# Substitutions in a nanobody against a Streptomyces PadR domain

The nanobody covered a patch of β-strands and neighbouring loops on the N-terminal domain of a Streptomyces PadR transcription regulator, a surface mixing charged side chains, small nonpolar ones and exposed backbone. All structures and outcomes here were predicted, and none was measured.

Target: MRLTTPTRTVLLTLLEDPSRAHYGLEICEKTGLFSGTVYPVLARLEKYGWLESAWETTQEPDDGGAGLARPRRHYYRFTATGAAEARAELARRAQRGCGPWYVPEGGT

Starting nanobody: QVQLVESGGGLVQAGGSLRLSCGASGTTFRFDLMGWYRQASGKQRELVASIFSNGTPEYADSVKGRFTISRDNAKNTVYLQMNSLKPEDTAVYYCKAEYIKYKNYYWYWGQGTQVTVSS

Backbone model:
Amino acid sequence: MRLTTPTRTVLLTLLEDPSRAHYGLEICEKTGLFSGTVYPVLARLEKYGWLESAWETTQEPDDGGAGLARPRRHYYRFTATGAAEARAELARRAQRGCGPWYVPEGGT
Amino acid sequence: QVQLVESGGGLVQAGGSLRLSCGASGTTFRFDLMGWYRQASGKQRELVASIFSNGTPEYADSVKGRFTISRDNAKNTVYLQMNSLKPEDTAVYYCKAEYIKYKNYYWYWGQGTQVTVSS
Repeated sequence: MRLTTPTRTVLLTLLEDPSRAHYGLEICEKTGLFSGTVYPVLARLEKYGWLESAWETTQEPDDGGAGLARPRRHYYRFTATGAAEARAELARRAQRGCGPWYVPEGGT
Repeated sequence: QVQLVESGGGLVQAGGSLRLSCGASGTTFRFDLMGWYRQASGKQRELVASIFSNGTPEYADSVKGRFTISRDNAKNTVYLQMNSLKPEDTAVYYCKAEYIKYKNYYWYWGQGTQVTVSS
């Protein structure tokens, strides 16, 4: 899977708490990315099999209780293998792009 | 009606061990993910350990090497073996279990069990 800068940012954010389900607005807030960037990334990660998503079925007071009924949240969570596979791919990318001046290896 | 019941908490000396158990009743669904969270007085609830139905675990850095999570899928039960306990491990420990079915996210919390580690 190709890790664009927005994809890497989303993955690093989710890996801070890899067992928790996160909703889309929460991810936008934590990453500082717009929803038009975040939701396509989440969709690709789900299609690739690293994330799974589902709609909220019970209303838990997890955001401090904003009064009247809020729209149902759409949660995203790593699949059983997704966190480990994401970590492995991020580690491969860090080896290639480490430092402020990445110079491609000549001839190896 | 799904209910999660924790057991195994209590008072223990620093360096000691406890084993927490959390059993689920009221469902025939196998949970995709089961885990333990803790909340110390005045702090936010934090992940301690979780385990997917395939046995893949996750641990908070603060407990790696001391705590071991396991599960019994046939009983919908999760266990936390806590060794080398420190006063900093003092908290209410909550079981969480969740699954996704037909694009619907279901999650459940236990009532919590107190773990107190005296120095």

Numbering runs sequentially along each chain, not by an antibody scheme. Substitutions were all in the nanobody, each mutant being built on the best so far, the working design.

1. S50E and K103Y replaced a CDR2 serine hydrogen-bonded to target S19 and a CDR3 lysine that bonded to target E46, S53 and the W55 backbone. Predicted affinity fell sharply from that of the starting design. No reliable pose emerged, perhaps because tyrosine could not reproduce the lysine's salt bridge to E46.

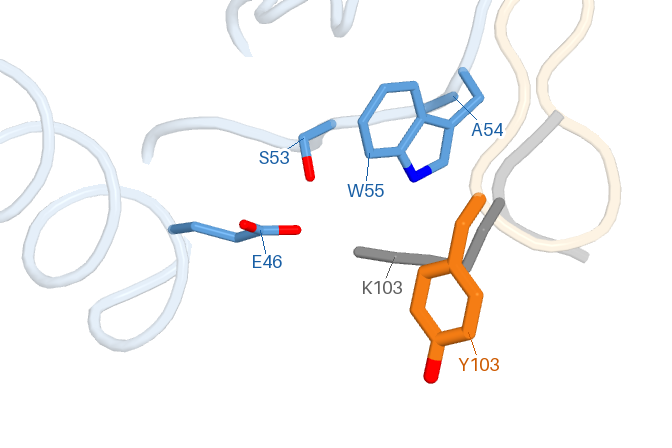
K103Y laid onto the earlier pose near target E46, S53 and W55, with the old side chain gray, the new orange and target residues blue. In every panel, a dashed line is a polar contact in that particular model; the text goes by what most predictions agree on, which may be fewer bonds.

2. S50Y and E98R changed the same serine and the CDR3 glutamate salt-bridged to target R77. Modelled affinity worsened greatly. The nanobody found no convincing placement; arginine would have faced a like charge, and tyrosine may have been too bulky beside target S19.

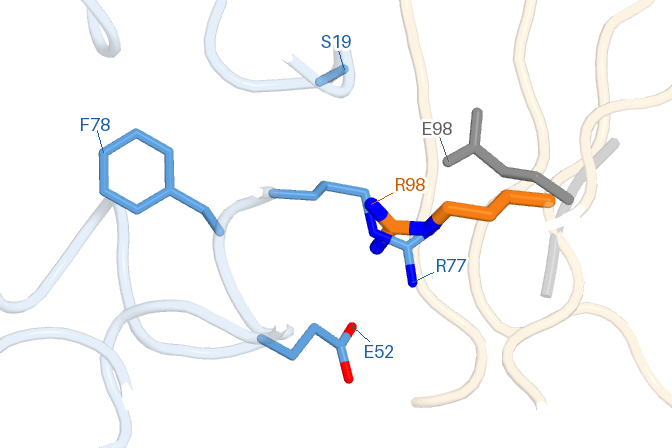
E98R laid onto the earlier pose near target E52 and R77.

3. K103S and Y106K removed the lysine paired with target E46 and a CDR3 tyrosine resting on target T57. This mutant was predicted to bind far more weakly. Its pose was uncertain, and the loss of that salt bridge was again a plausible cause.

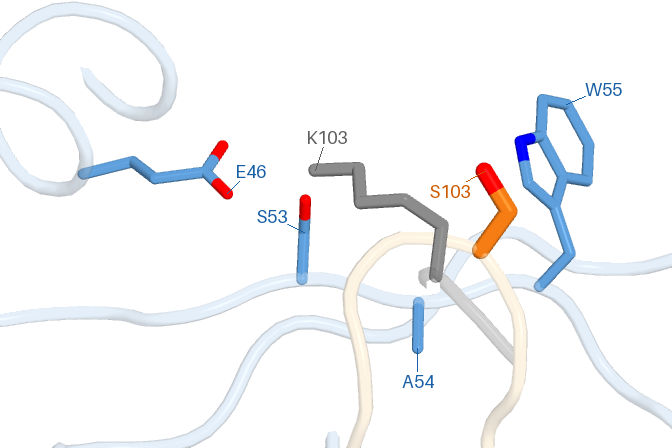
K103S laid onto the earlier pose near target E46, S53 and W55.

4. L33S and W107E replaced a CDR1 leucine against target S19 and a CDR3 tryptophan contacting target E56, T58 and E60. The starting design remained much the better predicted binder. No dependable complex formed, possibly because nonpolar bulk was lost and a glutamate arrived among acidic target residues.

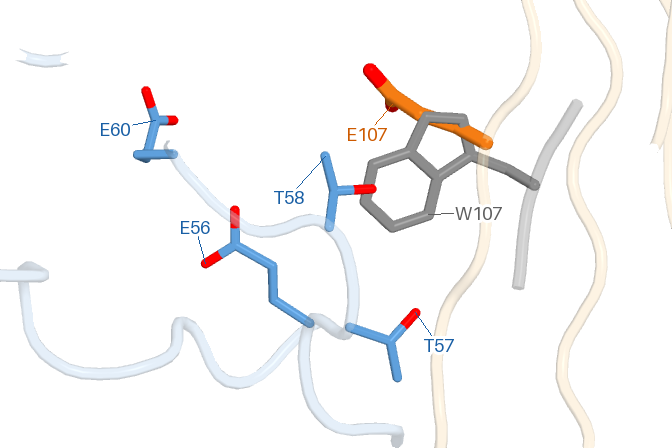
W107E beside target E56, T58 and E60.

5. L33I and Y105I changed that leucine and a CDR3 tyrosine that lay against target A21, A54 and Y75, with backbone bonds to W55 and T57. Predicted affinity increased, making this the working design. I33 reached target R77 as well as S19. I105 gave up target A21 and Y75 but kept A54 and the W55 backbone bond, while nanobody W107 now met Y75. Isoleucine favors extended backbone and may have suited pairing with the target strand, though neither substitution was tested alone.

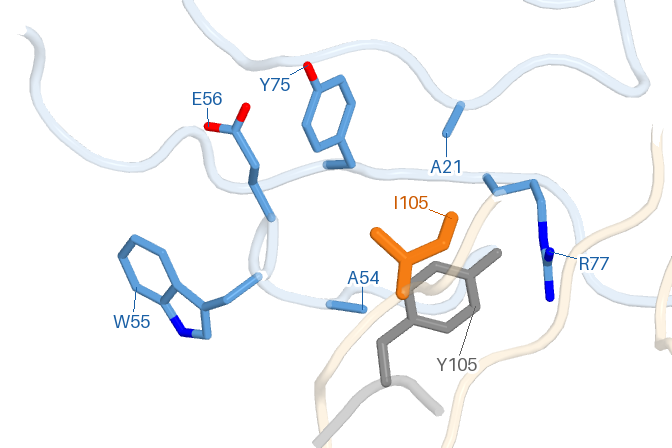
Y105I among target A21, A54, W55 and Y75.

6. F52K and N54Q, both in CDR2, replaced a phenylalanine lying on target T79 and A80 and an asparagine grazing A80 and T81. Modelled affinity dropped steeply. The pose became unreliable, perhaps because lysine was a poor substitute for a flat ring over these small residues.

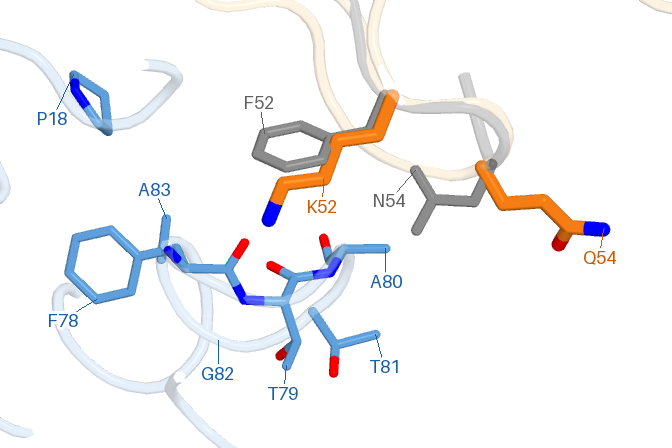
F52K and N54Q laid onto the earlier pose near target T79, A80 and T81.

7. E58D shortened a CDR2 glutamate that touched target P18 and salt-bridged R87, and N104I replaced a CDR3 asparagine that touched target T57 and hydrogen-bonded R72. The mutant was predicted to bind more strongly and became the working design. D58 kept P18 but lost the salt bridge and sat near the like-charged target D17; I104 kept only T57. These contacts did not explain the gain, although isoleucine may have stabilized the extended CDR3.

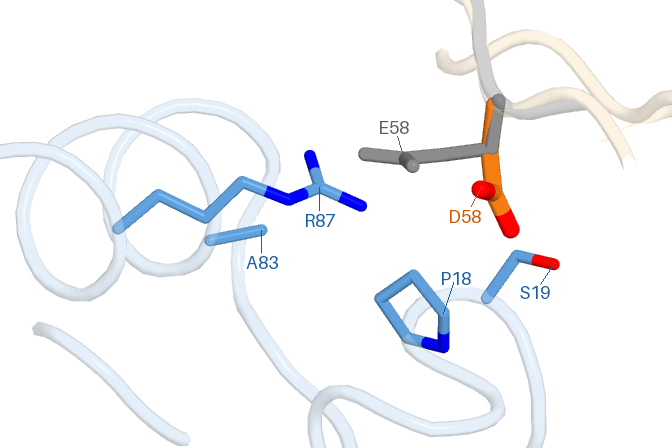
E58D near target P18, S19 and R87.

8. I100E and I104L exchanged CDR3 isoleucines, the first against target E52, A54 and R77, the second against T57. The working design far outperformed this mutant in predicted binding. No trustworthy pose remained. Glutamate would have put charge over target A54 and beside E52, probably a greater disturbance than leucine.

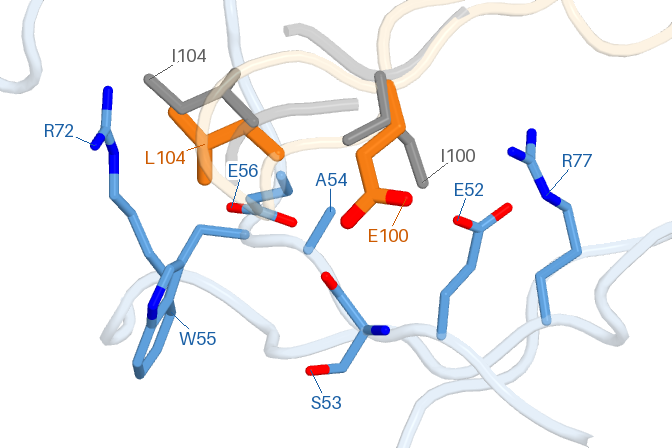
I100E and I104L laid onto the earlier pose near target E52, A54 and R77.

9. D32F replaced a CDR1 aspartate salt-bridged to target R77 and close to E52, and Y106F removed the hydroxyl from the ring on target T57. Predicted affinity decreased greatly. F32 made no lasting contact, while F106 stayed on T57. The lost salt bridge may have contributed, but nanobody E98 gained contact with R77 and I105 with target Y75, so the size of the drop was unexplained.

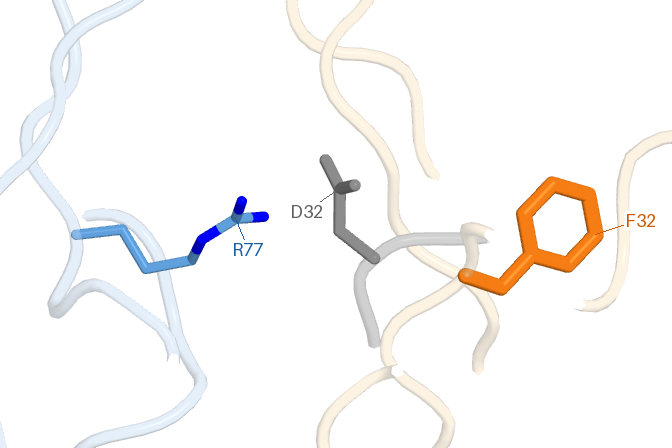
D32F beside target R77.

10. I33S replaced the isoleucine against target S19 and R77, and S53A changed a CDR2 serine with no steady contact. Computed affinity was much worse. S33 only brushed its partners and A53 still made no stable contact. Nanobody N54 left target A80, while framework Y37 and L47 met target D17, suggesting that the nanobody had shifted without the bulk at position 33.

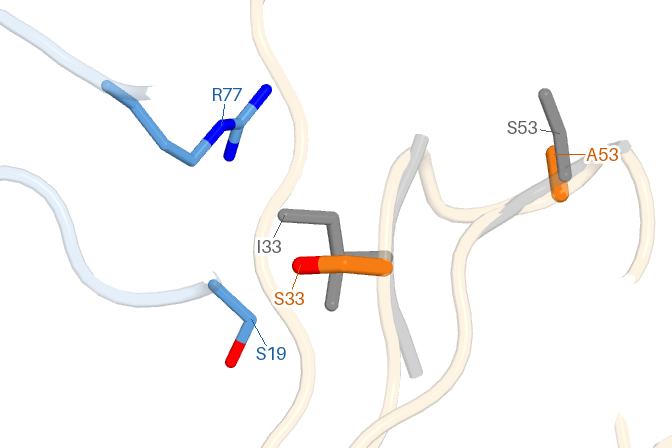
I33S and S53A, with target S19 and R77.

11. R30S changed a CDR1 arginine with no persistent contact, and Y106T replaced the tyrosine on target T57. Binding was predicted to be stronger, and both were carried into the working design. S30 remained out of contact and T106 scarcely reached T57. Nanobody D32 lost its salt bridge and I100 its contact with target R77, while E98 gained contact with R77 and I105 with Y75. Those same gains had appeared in mutant 9, so the cause may instead have been CDR3 conformation, with threonine favoring a strand.

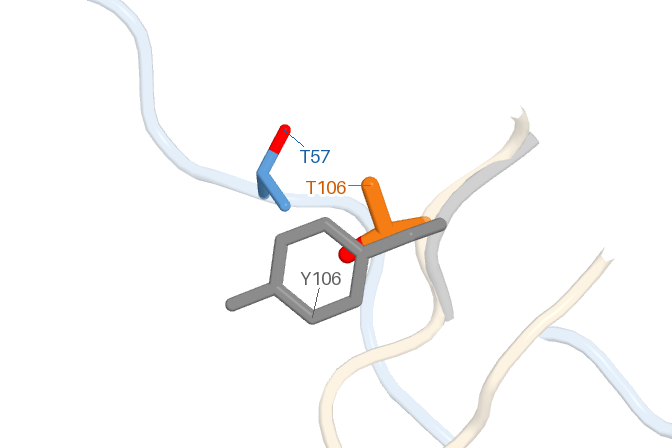
Y106T beside target T57.

12. I100Q and I104M replaced the isoleucines on target E52 and A54 and on T57. The working design stayed by far the stronger predicted binder. The mutant could not be placed with confidence; longer, more flexible side chains may have fitted the strand surface less snugly.

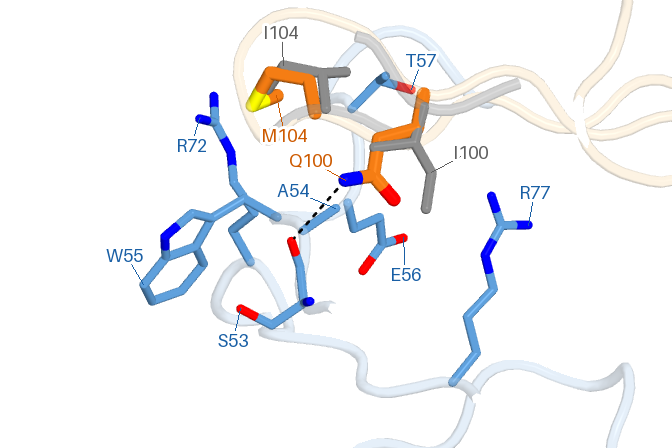
I100Q and I104M near target A54, T57 and R77.

13. I100R and W107Y changed the isoleucine over target E52 and A54 and the tryptophan now against target Y75. Predicted affinity declined steeply. No settled pose appeared. Arginine might have paired with E52 but would also have approached target R77, and tyrosine offered Y75 a smaller ring.

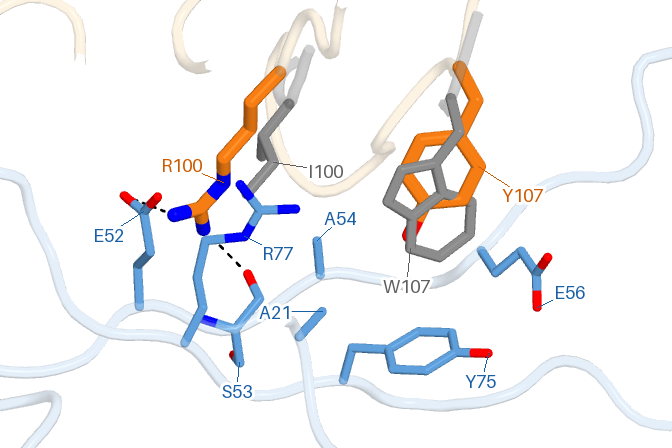
I100R and W107Y near target E52, A54, Y75 and R77.

14. I100Y and I104G again replaced the isoleucines contacting target E52, A54 and T57. Modelled affinity worsened substantially. The placement was doubtful, perhaps because tyrosine crowded the strand while glycine loosened CDR3.

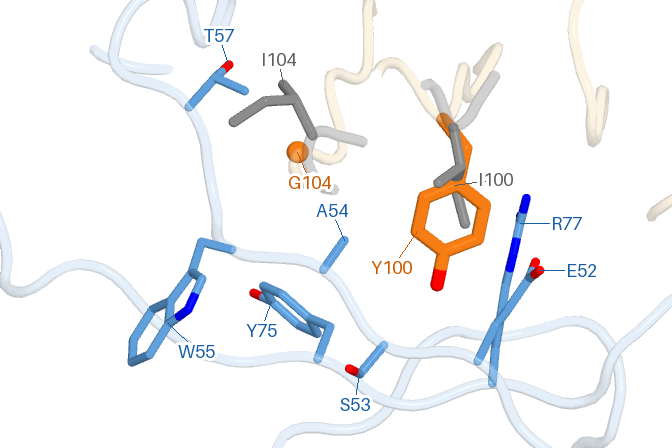
I100Y and I104G near target E52, A54 and T57.

15. D32R and I100P changed an aspartate now only skimming target R77 and the isoleucine on target E52 and A54. The mutant was expected to bind much more weakly. It had no credible pose; arginine could have repelled R77, and proline could have distorted the CDR3 backbone.

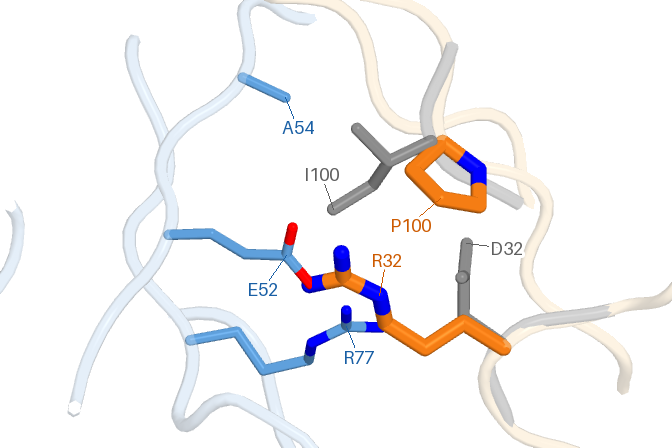
D32R and I100P laid onto the earlier pose near target E52, A54 and R77.

16. I105Y restored tyrosine where isoleucine contacted target A54, Y75 and the W55 backbone, and W107E replaced the tryptophan on Y75. The working design was predicted to be the better binder by a wide margin. The complex was poorly defined. Since the starting design had accommodated Y105, suspicion fell on W107E, shared with mutant 4.

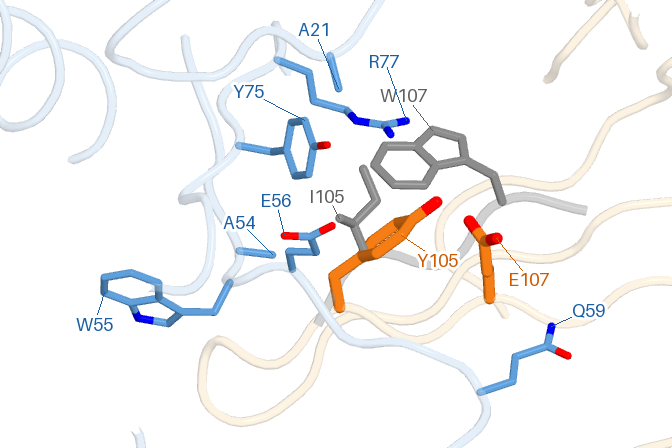
I105Y and W107E near target A54, E56 and Y75.

17. F52T replaced the ring covering target S19, T79 and A80, and I105L changed the isoleucine against target A54 and Y75. Predicted affinity decreased sharply. No firm pose was found. As in mutant 6, losing the ring was a likely cause, though leucine's different branching may also have mattered.

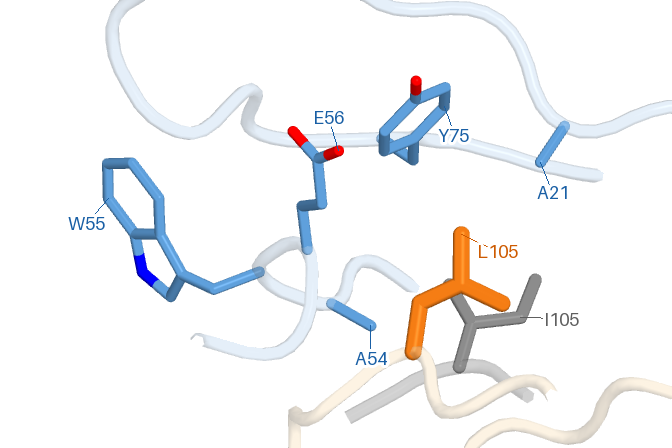
I105L near target A54, W55 and Y75.

The best design was mutant 11, carrying R30S, L33I, E58D, N104I, Y105I and Y106T. It had a confidently modelled interface and was predicted to bind far better than the starting nanobody.

Final nanobody: QVQLVESGGGLVQAGGSLRLSCGASGTTFSFDIMGWYRQASGKQRELVASIFSNGTPDYADSVKGRFTISRDNAKNTVYLQMNSLKPEDTAVYYCKAEYIKYKIITWYWGQGTQVTVSS

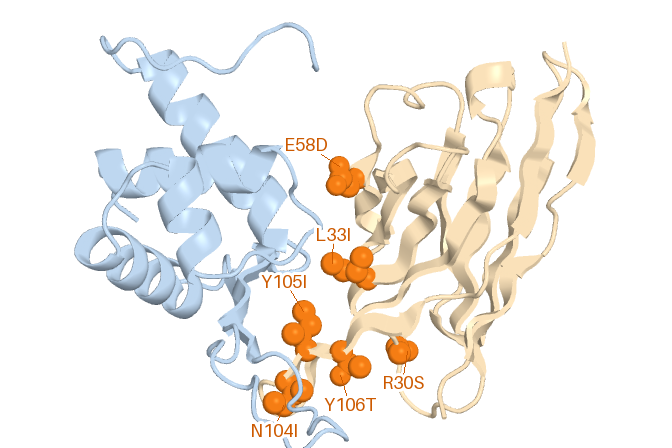
The final complex, with the target pale blue, the nanobody pale orange and the side chains that differ from the start as orange spheres.

Because substitutions came in pairs, preferences at single positions remain inferences. The predictions favored a CDR3 bonded to the target's W55 backbone, with β-branched residues at nanobody positions 104 to 106, isoleucine at 100 over target E52 and A54, and tryptophan at 107 against Y75. They favored complementary charges, nanobody K103 for target E46 and nanobody E98 for target R77. In CDR1 and CDR2 they favored aliphatic bulk at 33, a small hydrogen-bonding serine at 50 for target S19, and an aromatic ring at 52 over T79 and A80. They argued against serine at 33, glutamate at 107, positive charge facing target R77, and charged, polar, aromatic or proline replacements for nanobody I100.